The target is a putative quinol monooxygenase from Ectobacillus: MIIIHATLTIDATKEALFLQEITPLLEASRAEEGNISYTLTKNAQKENEFIMVEVWKDLRAVSAHNTSTHFTAFSENARDFVIAPIELKMYEASTLK

The starting binder is a nanobody of 114 residues: QVQLVESGGGLVQVGGSLRLSCVVSGSYFSFSEIGWYRQAPGKRREMVADIFSEEVINYAGSVKGRFTISRDNAKKTSYLQMNNVKPEDTGVYYCRLLNWAAYWGQGTQVTVSS

The site is a largely hydrophobic pocket between the target's helices and strands. W100, in the binder's CDR3 loop, lies among target A6, L8, I22, L25, Y38, M52, F71, F74 and I86 and hydrogen-bonds to target E54. Around it, CDR1 meets target L88 and M90, while CDR2 rests against target L59, R60 and V62. Numbering is sequential along each chain and follows no antibody scheme.

All structures and outcomes here are computed predictions, plausible but untested by experiment. Each trial changes the working design, the best-ranked binder so far.

## Trial 1: positions 33 and 102

Changing E to Q at position 33 and A to S at position 102 gives a predicted gain, and both are kept. In CDR1, E33 only grazes the target, whereas Q33 hydrogen-bonds to target S63 and N66. In CDR3, S102 retains a backbone hydrogen bond to target S75 and adds bonds to E76 and R79. Either change could be responsible.

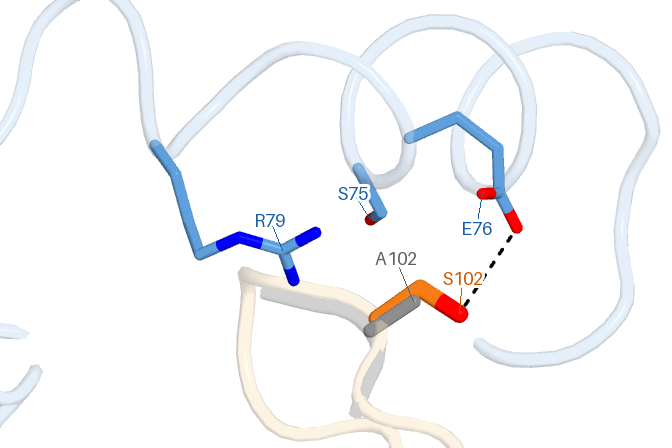
A to S at position 102 beside target S75, E76 and R79, with the old side chain gray, the new one orange and target residues blue. Here and below, any dashes link polar atoms that lie close in one sampled model; the text follows the consensus of the predictions, so the two can differ.

## Trial 2: positions 33 and 52

With Q to R at position 33 and F to L at position 52, the design ranks far worse and is discarded. Beforehand, Q33 bonds to target S63 and N66, and F52 contacts target L59, V62, S63 and M90. The variant cannot be placed reliably, so its contacts are unknown. Arginine may be too long for the space glutamine occupies.

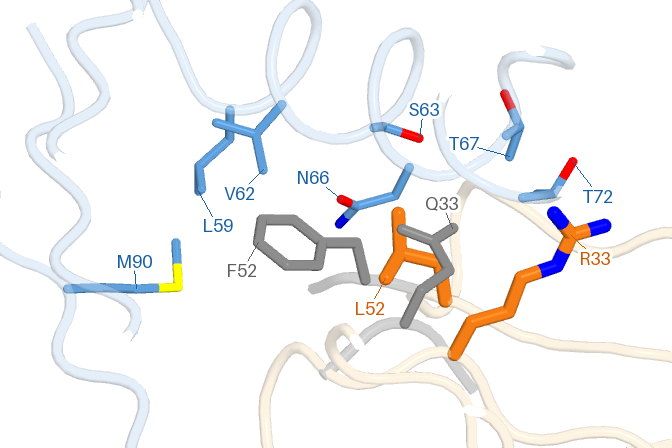
Q to R at position 33 and F to L at position 52, near target L59, V62, S63, N66 and M90.

## Trial 3: positions 56 and 102

Changing V to D at position 56 and S to D at position 102 is predicted to be very damaging, and neither is kept. No trustworthy complex emerges, but the earlier contacts suggest possible causes. Aspartate may replace V56 poorly against hydrophobic target L59, and D102 may be repelled by target E76.

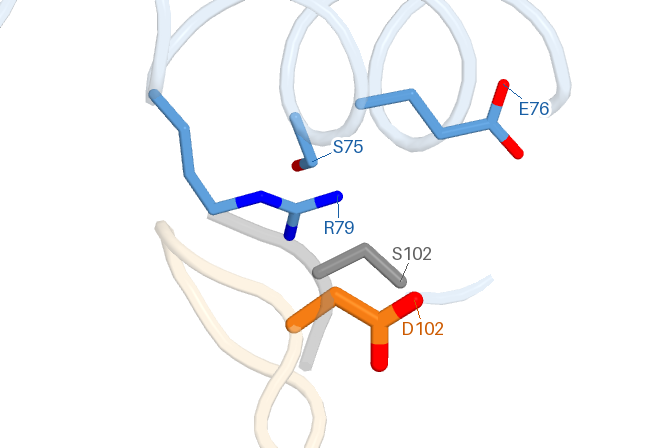
S to D at position 102, with target S75, E76 and R79.

## Trial 4: positions 30 and 102

Changing S to R at position 30 and S to A at position 102 improves the modelled interface, and both enter the working design. Neither residue at position 30 holds a stable target contact. A102 gives up serine's bonds to target E76 and R79 but keeps the backbone bond to S75. Elsewhere, binder N58 and R96 gain hydrogen bonds to target S63 and S75, respectively, while binder Q33 and L98 lose some packing. The benefit may therefore be indirect.

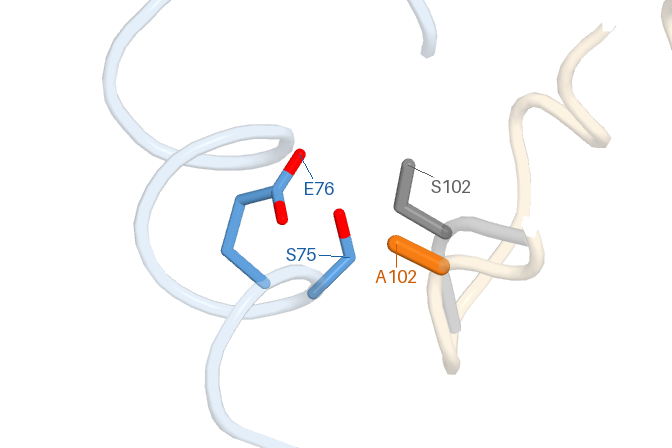
S to A at position 102, with target S75 and E76.

## Trial 5: position 52

On its own, F to L at position 52 brings a large predicted gain and is carried forward. This CDR2 residue still contacts target L59, V62 and S63 but no longer reaches M90, and binder R96 gains packing against target E76. A smaller aliphatic side chain probably fits this helix better than a rigid ring. The result also points to R33 as the likely problem in trial 2.

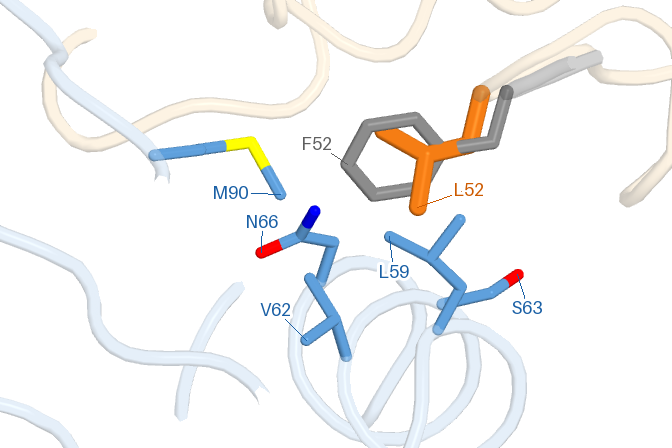
F to L at position 52, with target L59, V62, S63, N66 and M90.

## Trial 6: position 96

Changing R to N at position 96 is predicted to be tolerated, without gain, so arginine stays. In CDR3, R96 hydrogen-bonds to target S75 and the T72 backbone and forms a salt bridge with E76. N96 makes no lasting contact, and binder W100 loses touch with target I22. Arginine's polar bonds may barely repay the cost of shedding water.

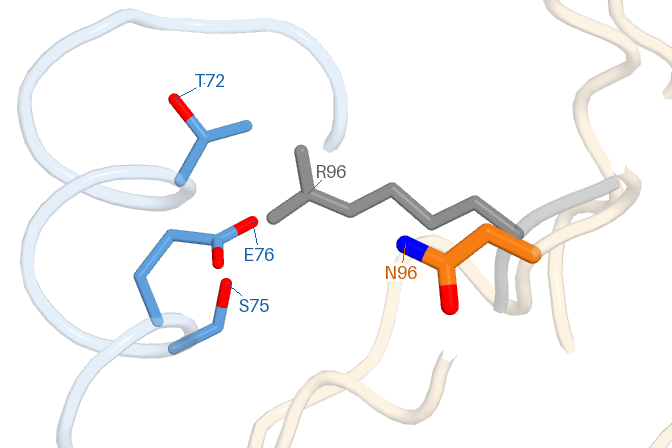
R to N at position 96, with target T72, S75 and E76.

## Trial 7: positions 57 and 96

The design with I to L at position 57 and R to A at position 96 ranks worse and is set aside. Arginine's contacts vanish, as does the faint contact of I57 with target R60. Binder F31 also leaves target L88, and binder N58 loses its bond to target S63. Since arginine was dispensable in trial 6, the cost may come from L57 or from alanine in particular.

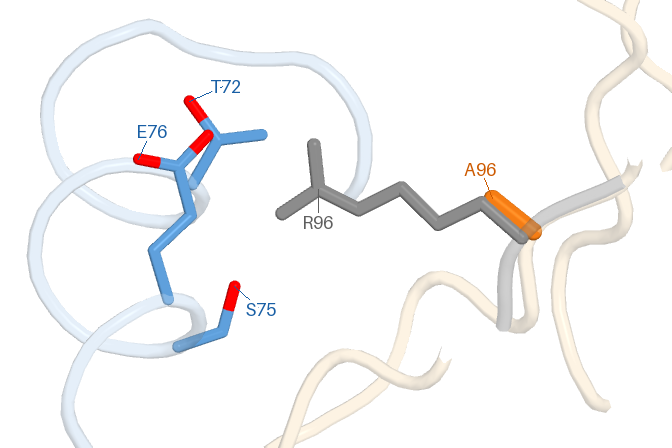
R to A at position 96, with target T72, S75 and E76.

## Trial 8: positions 33 and 50

After Q to L at position 33 and D to S at position 50, the modelled interface deteriorates sharply, and both are dropped. L33 lies against target S63 and N66 but cannot make glutamine's hydrogen bonds. Position 50 only skims target S63 and T67 either way. Covering polar groups without bonding to them is a plausible cause, although S50 may contribute.

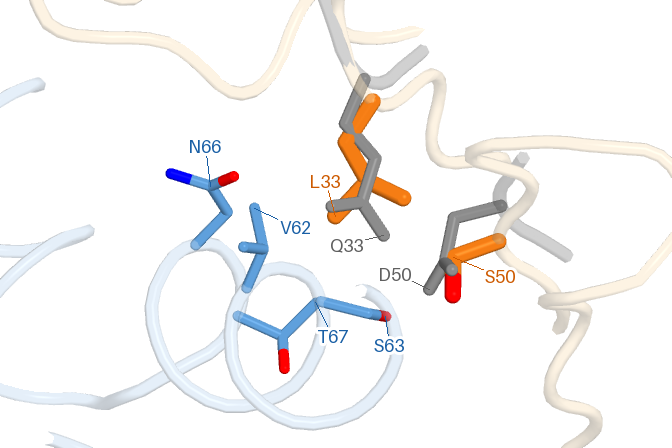
Q to L at position 33 and D to S at position 50, with target V62, S63, N66 and T67.

## Trial 9: positions 28 and 52

Changing Y to T at position 28 and L to F at position 52 yields a predicted loss, so the working design stands. T28 lacks tyrosine's light contact with target I86 and L88. F52 regains target M90, while binder R96 loses packing against target E76. This reversal of trial 5 suggests that phenylalanine is the liability.

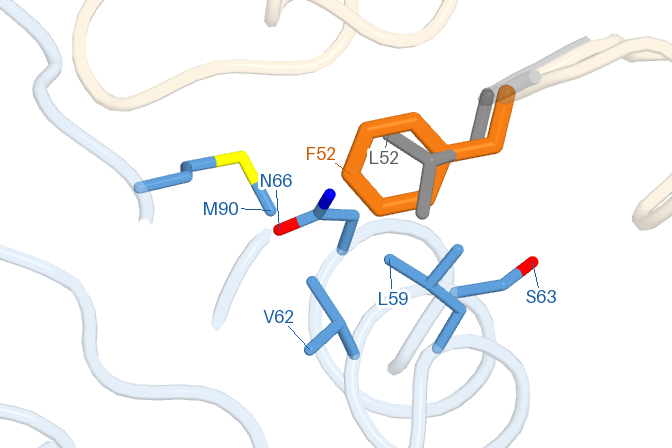
L to F at position 52, with target L59, V62, S63, N66 and M90.

## Trial 10: position 98

Changing L to T at position 98 is predicted to be damaging, and leucine is retained. In CDR3, L98 only brushes target N66, T67, F71 and T72. T98 sits more firmly against target F71, and binder Q33 gains packing. However, binder F31 separates from target L88, and binder N58 and R96 lose bonds to target S63 and T72. The shorter, polar residue may shift how the loops sit.

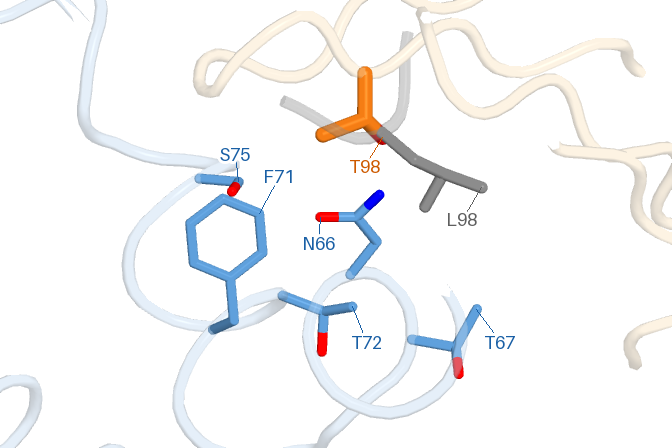
L to T at position 98, with target N66, T67, F71, T72 and S75.

## Trial 11: positions 55 and 98

With E to Q at position 55 and L to W at position 98, the design ranks worse and is not adopted. Position 55 keeps its backbone bond to target R60. W98 contacts target F71 and bonds to the N66 backbone, but binder L52 loses target L59 and binder R96 loses its bond to target S75. The bulky ring may gain its contacts by displacing others.

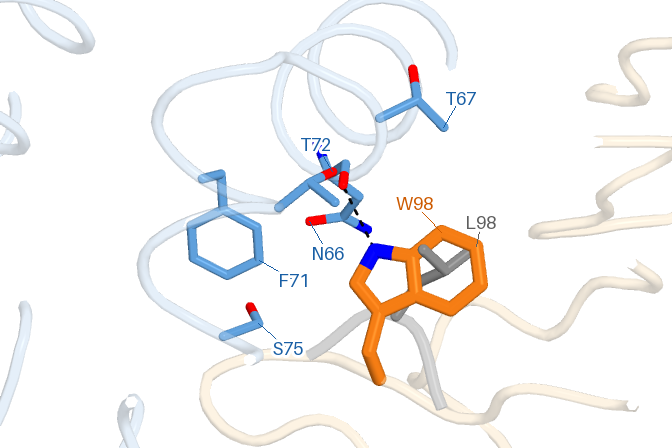
L to W at position 98, with target N66, T67, F71, T72 and S75.

## Trial 12: positions 31 and 98

Changing F to Y at position 31 and L to V at position 98 produces a predicted loss, and neither is kept. Y31 holds target M90 but loses L88. Like threonine, V98 settles against target F71 while binder N58 and R96 lose hydrogen bonds. Leucine's shape may thus matter beyond its hydrophobicity, though Y31 could share the blame.

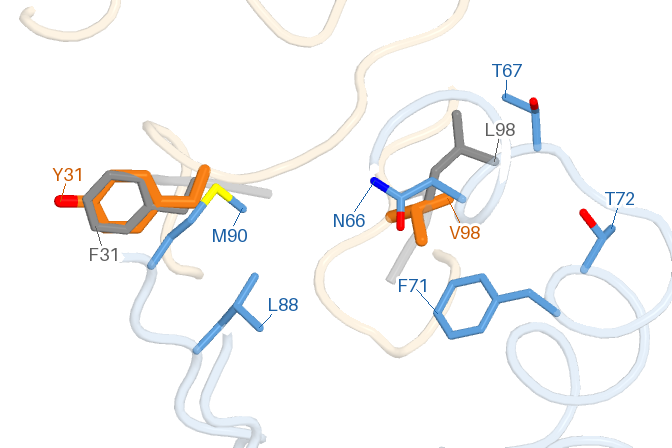
F to Y at position 31 and L to V at position 98, near target F71, T72, L88 and M90.

## Trial 13: position 28

Changing Y to F at position 28 leaves the ranking about level, so tyrosine stays. Y28 lightly touches target I86 and L88, whereas F28 rests on target I86 and E87. Neither the hydroxyl nor closer packing seems to count for much here.

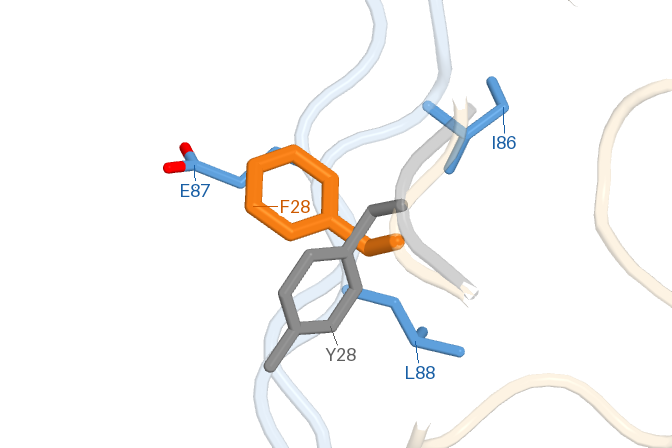
Y to F at position 28, with target I86, E87 and L88.

## Trial 14: positions 96 and 99

Together, R to L at position 96 and N to Y at position 99 cause a large predicted loss and are rejected. L96 loses arginine's contacts, and binder N58 its bond to target S63. Where N99 scarcely meets the target, Y99 reaches target I4, N66, F71 and L88 and hydrogen-bonds to E54. Tyrosine may crowd the pocket beside binder W100, but its effect cannot be separated from that of L96.

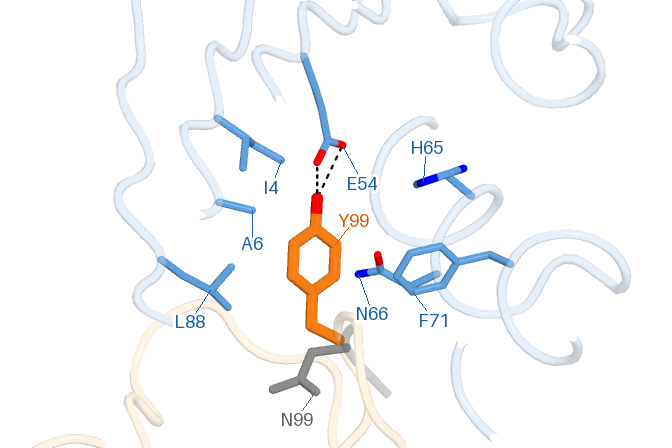
N to Y at position 99, near target I4, E54, N66, F71 and L88.

## Trial 15: position 56

Changing V to I at position 56 is predicted to be neutral, and valine remains. Both side chains lie against target L59 and R60, although binder E55 now loses its backbone bond to target R60. There appears to be room for the extra carbon, but no net benefit.

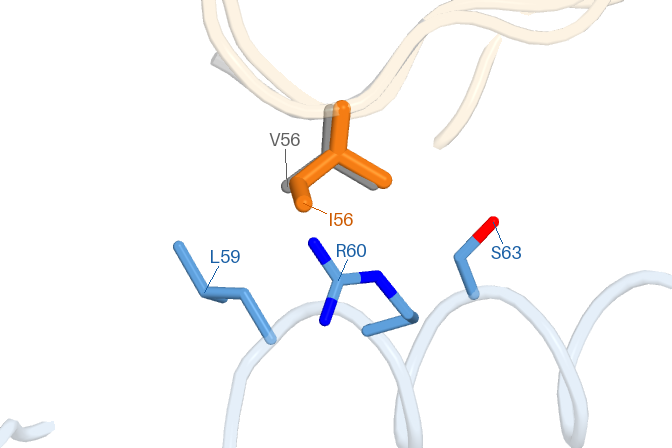
V to I at position 56, with target L59, R60 and S63.

## Trial 16: positions 32 and 56

With S to Y at position 32 and V to W at position 56, the design ranks about the same, and neither is adopted. Y32 firms up serine's faint contact with target L88 and bonds to the I86 backbone. W56 keeps valine's partners and adds a hydrogen bond to target S63. Binder E55 again loses its bond to target R60, which may offset these additions.

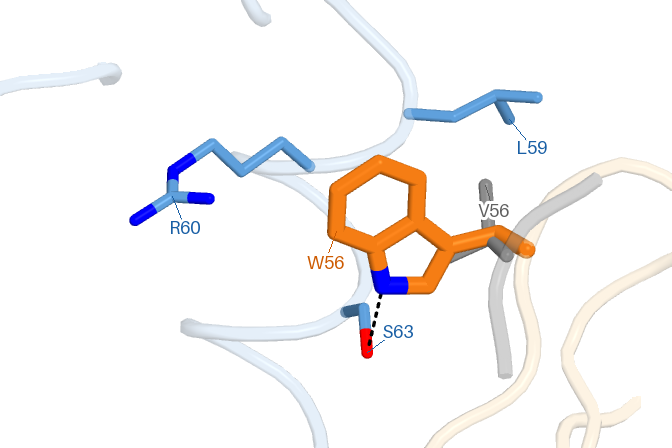
V to W at position 56, with target L59, R60 and S63.

## Trial 17: positions 27 and 28

Changing S to M at position 27 and Y to R at position 28 is predicted to be advantageous, and both are kept. Unlike serine, M27 just reaches target P85 and I86, while R28 gives up tyrosine's weak contact with target I86 and L88. These marginal CDR1 contacts do not explain the gain.

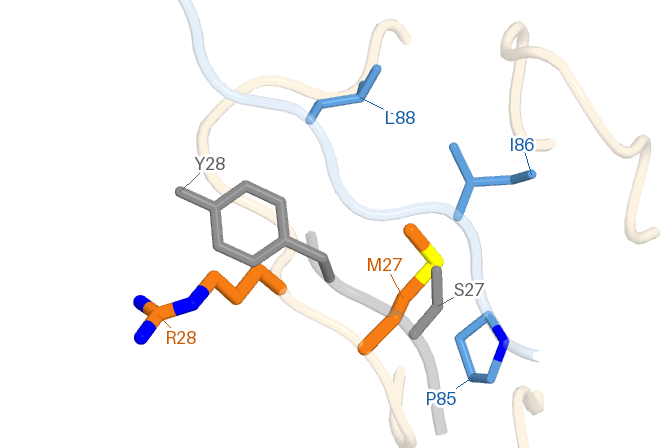
S to M at position 27 and Y to R at position 28, with target P85, I86 and L88.

## The resulting design

The best design overall is: QVQLVESGGGLVQVGGSLRLSCVVSGMRFRFSQIGWYRQAPGKRREMVADILSEEVINYAGSVKGRFTISRDNAKKTSYLQMNNVKPEDTGVYYCRLLNWAAYWGQGTQVTVSS

It differs from the start by carrying M27, R28, R30, Q33 and L52. It ranks far better, and its interface is predicted with confidence.

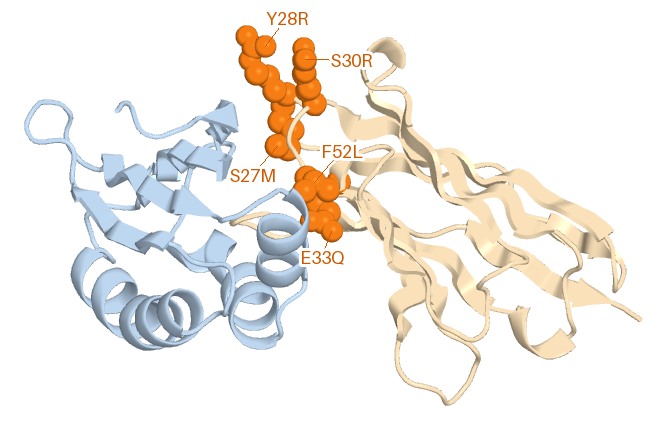
The whole final complex, with the target pale blue, the binder pale orange and side chains that differ from the start as orange spheres.

The modelled interface centres on binder W100, which fills the hydrophobic pocket and bonds to target E54, although no trial tests its replacement. Nearby, the backbone of binder A102 bonds to target S75, and binder Y103 lies against target R79.

Around this core, the predictions most clearly favor leucine over phenylalanine at position 52, against target L59 and V62. They also favor leucine at position 98 and, on evidence from paired changes, glutamine at position 33 to bond with target S63 and N66, and phenylalanine at position 31 over target L88 and M90. Position 56 accepts hydrophobic side chains of varied size, and position 96 accepts asparagine as well as arginine.

The predictions argue against arginine or leucine at binder position 33, aspartates at 56 and 102, and tyrosine at 99 combined with leucine at 96, all tested only in pairs. They also caution against adding bulk simply to gain contacts, since this target appears to reward side chains that fit without disturbing the rest of the interface.